# Nanobody substitutions against a Dyadobacter plasmid stabilization system protein

The target is a plasmid stabilization system protein from Dyadobacter, or possibly one domain of it.

Target sequence: MELILEKTFLKELKRCPAFVQKQVESVLESIFRATDIMHVPNCSVMQGKENKAYYRIRVGGYRIGLKYENGVVKIVTIITIQSRGDIYKKFPPK

Starting nanobody, numbered sequentially along the chain: QVQLQESGGGLVQPGGSLRLSCAASGFTLSDRGMYWVRQAPEKGLEWVSTIIALIGLIYYKESVKGRFTVSRDNAKNTLYLQMNSLKPEDAAQYYCATKNGYTLSRTPDYRGQGTQVTVSS

All structures and binding outcomes here are computed predictions, not measurements.

## Candidate 1: T to V at position 103

The binder's T103, in the CDR3 loop, only grazes L3 and I4 on a target strand. Is binding impaired by changing it to valine?

Prediction: Yes, it is impaired, and the starting design stays.

V103 grazes the same residues. The substitution trades a hydroxyl for a methyl group, but the contacts do not explain the loss.

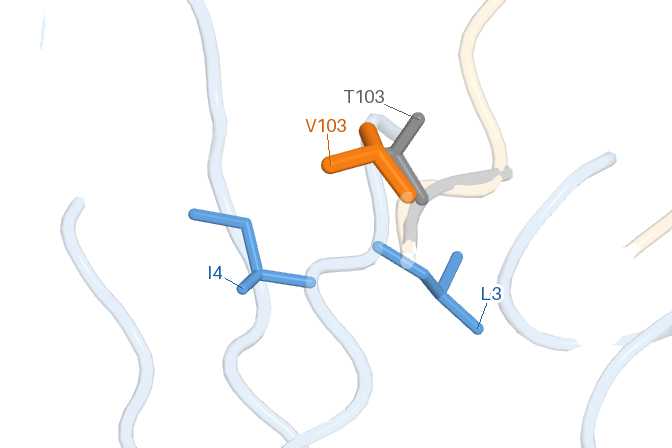
T to V at position 103 near target L3 and I4, with the old side chain gray, the new one orange and target residues blue. Only one of the repeated predictions is pictured each time, with dashes for its possible hydrogen bonds; only those that persist from model to model count as bonds in the text.

## Candidate 2: S to R at position 105

S105, also in CDR3, hydrogen-bonds to E2 on the target strand. Does binding rise when arginine takes its place?

Prediction: No, it falls sharply, so serine remains.

The nanobody can no longer be placed reliably on the target. Arginine could in principle pair with a glutamate, but it may be too long for a site that suits serine.

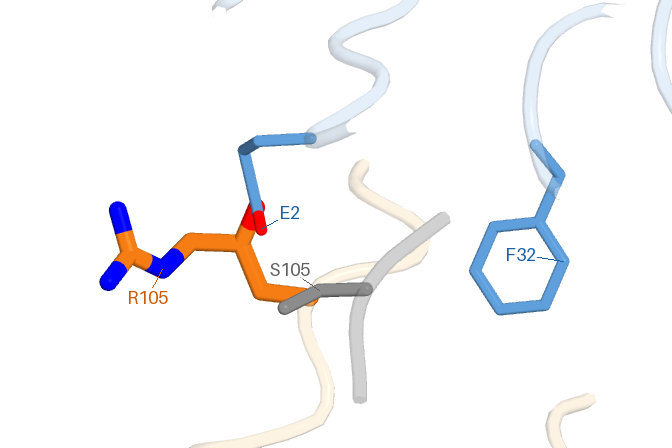
S to R at position 105, with target E2 and F32.

## Candidate 3: Y to D at position 102

Y102 in CDR3 forms a backbone-to-backbone hydrogen bond with target L5 and rests against L5, K7 and L10. Does aspartate here bring stronger binding than the best design so far?

Prediction: No, binding weakens greatly, and the substitution is dropped.

No dependable binding arrangement emerges. Aspartate probably fails to replace the ring's broad contact while putting a charge beside nonpolar leucines.

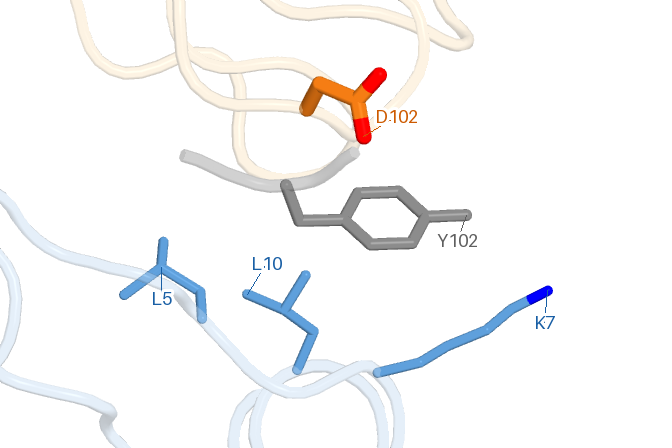
Y to D at position 102, laid onto the earlier design's pose, with target L5, K7 and L10.

## Candidate 4: T to S at position 107

T107 in CDR3 makes another hydrogen bond to target E2. Would serine be a gain or a loss for binding?

Prediction: Neither one, and threonine stays.

S107 keeps a hydroxyl but only brushes E2. Losing the hydrogen bond at little cost suggests that it contributes little.

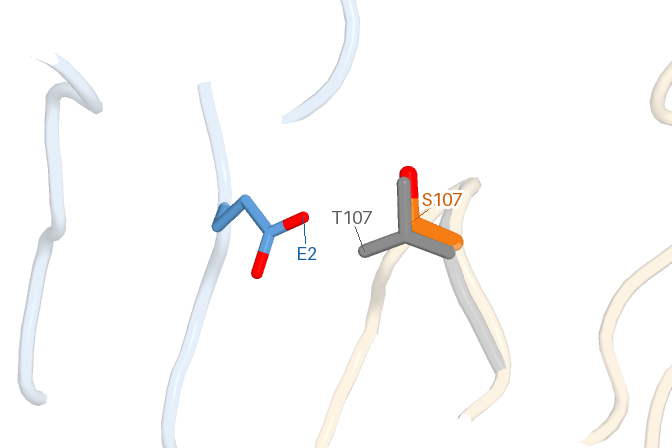
T to S at position 107, with target E2.

## Candidate 5: Y to G at position 102

The binder's Y102 lies against target L5, K7 and L10, with its backbone bonded to L5. What is your call on glycine here: keep, cut or indifferent?

Prediction: Cut; binding becomes much worse.

The modelled complex is too uncertain to assign contacts. Glycine can still make backbone bonds and adds no charge, so the missing aromatic ring is the likely problem it shares with aspartate. It may also loosen the loop.

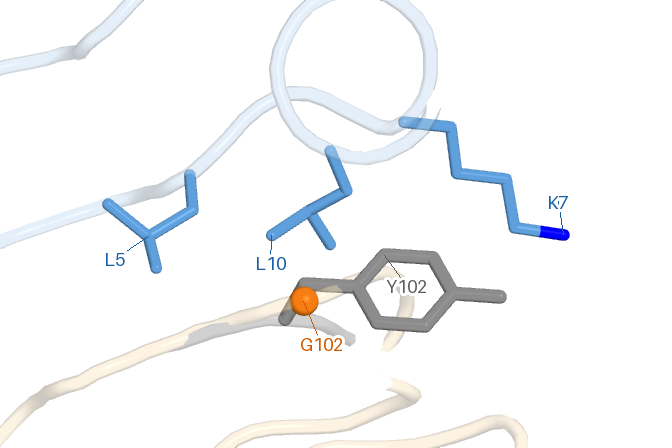
Y to G at position 102, with target L5, K7 and L10.

## Candidate 6: S to G at position 105

The binder's S105 hydrogen-bonds to target E2. Is binding impaired by glycine, which removes the side chain?

Prediction: Yes, severely, so serine is retained.

No trustworthy placement is found. Crowding cannot account for this result, which suggests that serine's hydroxyl, or its firmer backbone, matters in its own right.

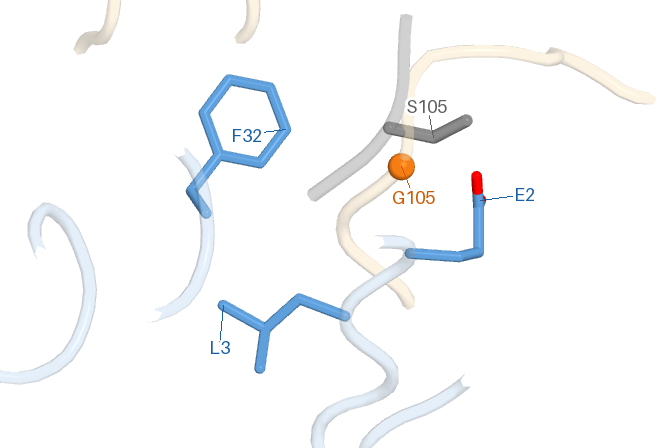
S to G at position 105, with target E2, L3 and F32.

## Candidate 7: S to H at position 105

Histidine can donate a hydrogen bond, as the binder's S105 does to target E2. Does binding rise after this substitution?

Prediction: No, it falls steeply, and histidine is discarded.

The nanobody's position is again uncertain. Together, arginine, glycine and histidine suggest that this site needs both a small side chain and a well-placed polar group.

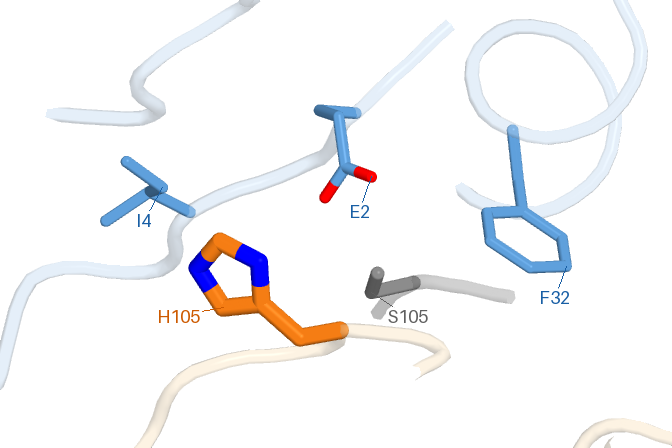
S to H at position 105, with target E2, I4 and F32.

## Candidate 8: L to I at position 104

L104 in CDR3 pairs its backbone with target L3 and nestles against L3 and the helix residue F32. Does isoleucine bring stronger binding than the best design so far?

Prediction: Yes, stronger binding results, and I104 is carried forward.

I104 keeps the same contacts. Elsewhere, the binder's Y59 gains contact with target L28 and a hydrogen bond to the E29 backbone, while binder I52 loses contact with target L5. Branching closer to the backbone favors strand geometry and may subtly reseat the nanobody.

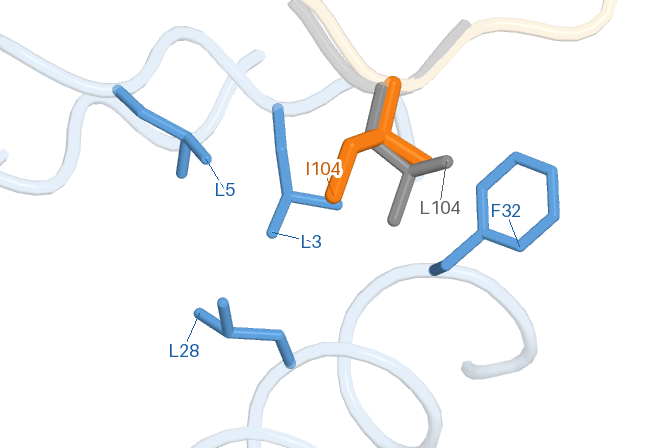
L to I at position 104, with target L3, L5, L28 and F32.

## Candidate 9: R to Y at position 106

R106 in CDR3 leans on target F32, hydrogen-bonds to its backbone and lies near target R33. Would tyrosine be a gain or a loss?

Prediction: A gain, so Y106 joins I104 in the best design so far.

Y106 still lies against F32, though without the hydrogen bond in this model. The benefit plausibly comes from removing repulsion between two arginines while offering F32 an aromatic partner.

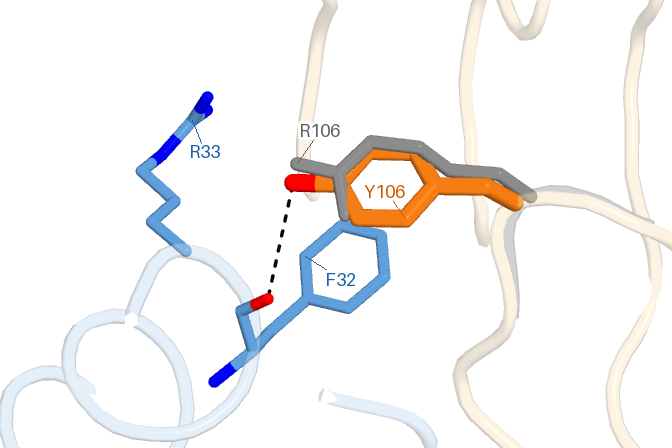
R to Y at position 106, with target F32 and R33.

## Candidate 10: K to R at position 99

In the best design so far, K99 in CDR3 forms a salt bridge with target E2. What is your call on arginine: keep, cut or indifferent?

Prediction: Cut; binding worsens dramatically.

The model gives no reliable complex. Because the positive charge is preserved, arginine's broader tip may simply fit poorly around E2.

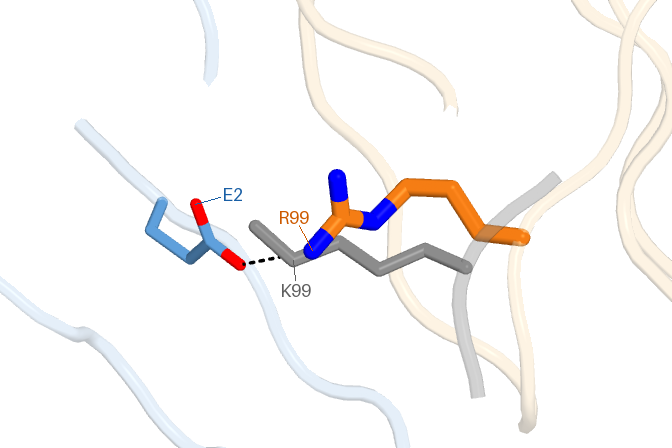
K to R at position 99, with target E2.

## Candidate 11: I to L at position 104

The binder's I104 bonds to the backbone of target L3 and contacts L3 and F32. Is binding impaired by restoring leucine now that Y106 is present?

Prediction: Yes, it is impaired, so isoleucine stays.

L104 keeps those contacts, but binder Y59 loses target L28 as binder I52 regains target L5. This reversal supports the idea that isoleucine helps through the seating of the wider interface.

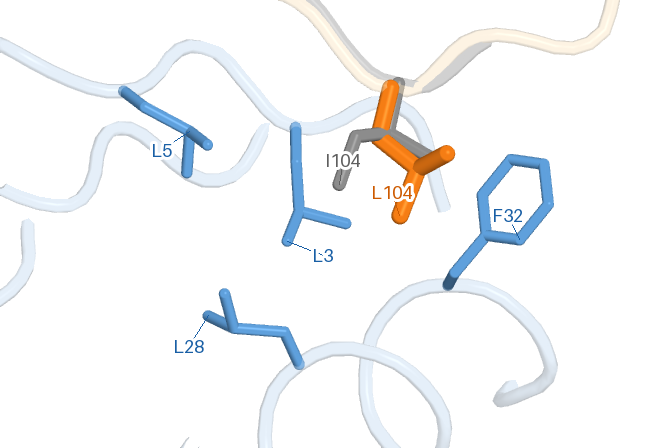
I to L at position 104, with target L3, L5, L28 and F32.

## Candidate 12: L to K at position 57

L57, in the binder's CDR2 loop, rests against E25 on a target helix. Does lysine bring stronger binding than the best design so far?

Prediction: No, binding is far weaker, and leucine remains.

The docking becomes too uncertain to show any salt bridge. Leucine probably supplies nonpolar contact that lysine cannot match, even beside an acidic residue.

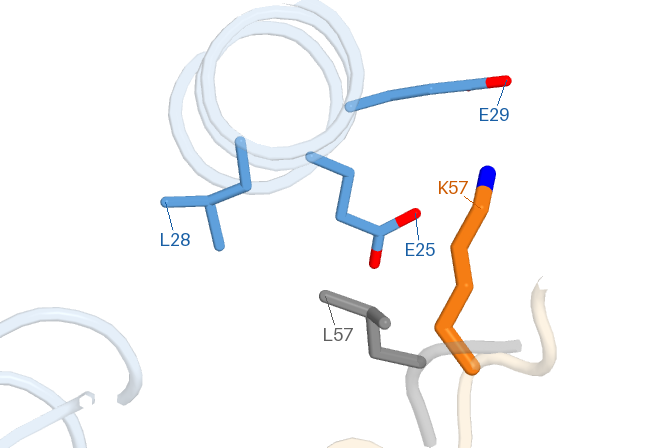
L to K at position 57, with target E25, L28 and E29.

## Candidate 13: T to V at position 103

The binder's T103 still only skims target L3 and I4, in a loop that now carries I104 and Y106. Would valine be a gain or a loss?

Prediction: A gain, and V103 is carried forward.

V103 sits against target E2, and binder I104 adds contact with target L5. The same substitution is predicted to hurt the starting design, so its value apparently depends on I104, Y106 or both.

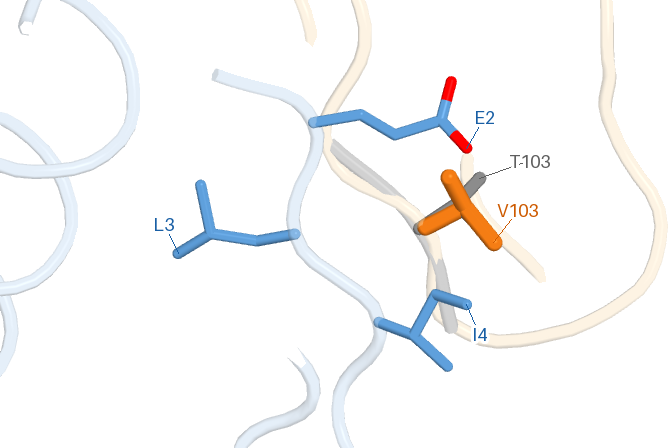
T to V at position 103, with target E2, L3 and I4.

## Candidate 14: G to D at position 56

G56 in CDR2 has no consistent contact with the target. What is your call on aspartate: keep, cut or indifferent?

Prediction: Indifferent; binding is about level, so glycine stays.

D56 makes no lasting contact either, which probably explains why the added charge matters so little.

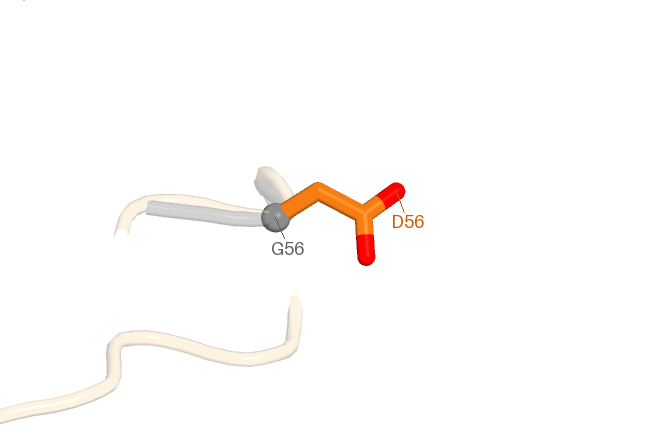
G to D at position 56, with no target residue near enough to draw.

## Candidate 15: Y to W at position 106

In the best design so far, binder Y106 both contacts target F32 and hydrogen-bonds to its backbone. Is binding impaired by tryptophan?

Prediction: Yes, greatly, and tyrosine is retained.

No convincing arrangement appears. An aromatic ring alone seems insufficient: tryptophan may be too bulky, and it lacks tyrosine's hydroxyl.

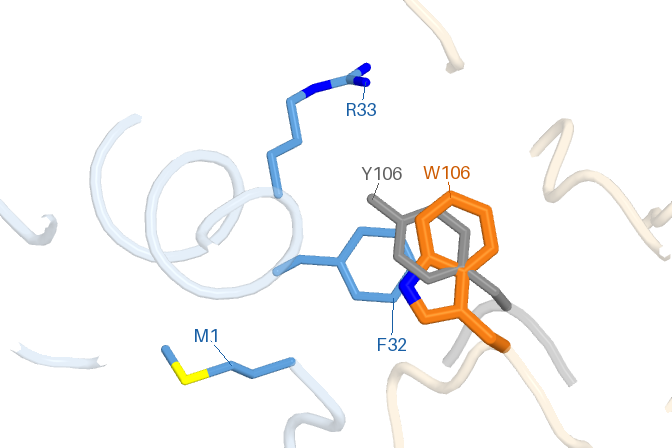
Y to W at position 106, with target M1, F32 and R33.

## Candidate 16: T to N at position 107

The binder's T107 now makes only glancing contact with target E2. Does binding rise with asparagine?

Prediction: No, it stays roughly flat, and threonine remains.

N107 has no persistent target contact. As with serine, the result suggests that this position is peripheral.

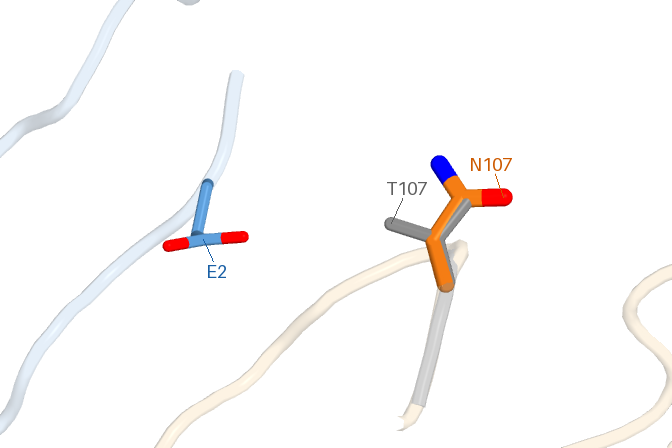
T to N at position 107, with target E2.

## The overall best design

The best design combines T to V at position 103, L to I at position 104 and R to Y at position 106. It is predicted to bind far better than the starting nanobody, and its interface is modelled with confidence.

Final sequence: QVQLQESGGGLVQPGGSLRLSCAASGFTLSDRGMYWVRQAPEKGLEWVSTIIALIGLIYYKESVKGRFTVSRDNAKNTLYLQMNSLKPEDAAQYYCATKNGYVISYTPDYRGQGTQVTVSS

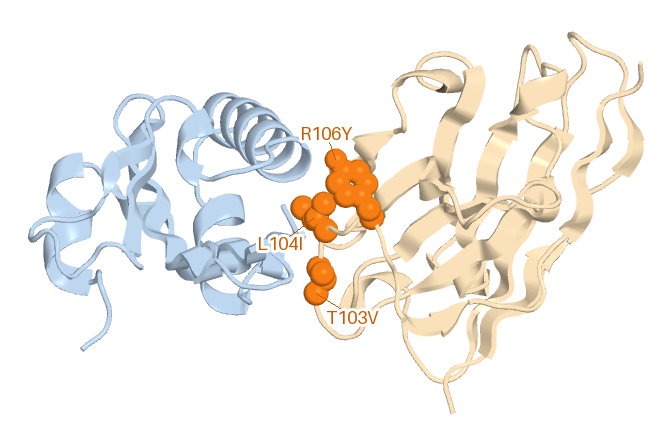
The final complex, with the target pale blue, the binder pale orange and side chains that differ from the start as orange spheres.

## What this target wants from a binder

The predictions favor a CDR3 that pairs its backbone with target L3 and L5 and covers the nearby nonpolar surface. That means an aromatic Y102 against target L5 and L10, isoleucine over leucine at 104, and tyrosine at 106 against target F32. Valine at 103 is favored once I104 and Y106 are present.

Around target E2, the preferred partners are the small, polar S105 and the positively charged K99. On the helical surface, the models favor nonpolar L57 against target E25. The binder's W47, I52, L54, I55, Y59 and Y60 also make contacts, although no substitution tests them.

The predictions argue against removing the ring at 102, enlarging or deleting the side chain at 105, and placing arginine at 99, lysine at 57 or tryptophan at 106. Positions 56 and 107 tolerate the substitutions tried, with no expected gain.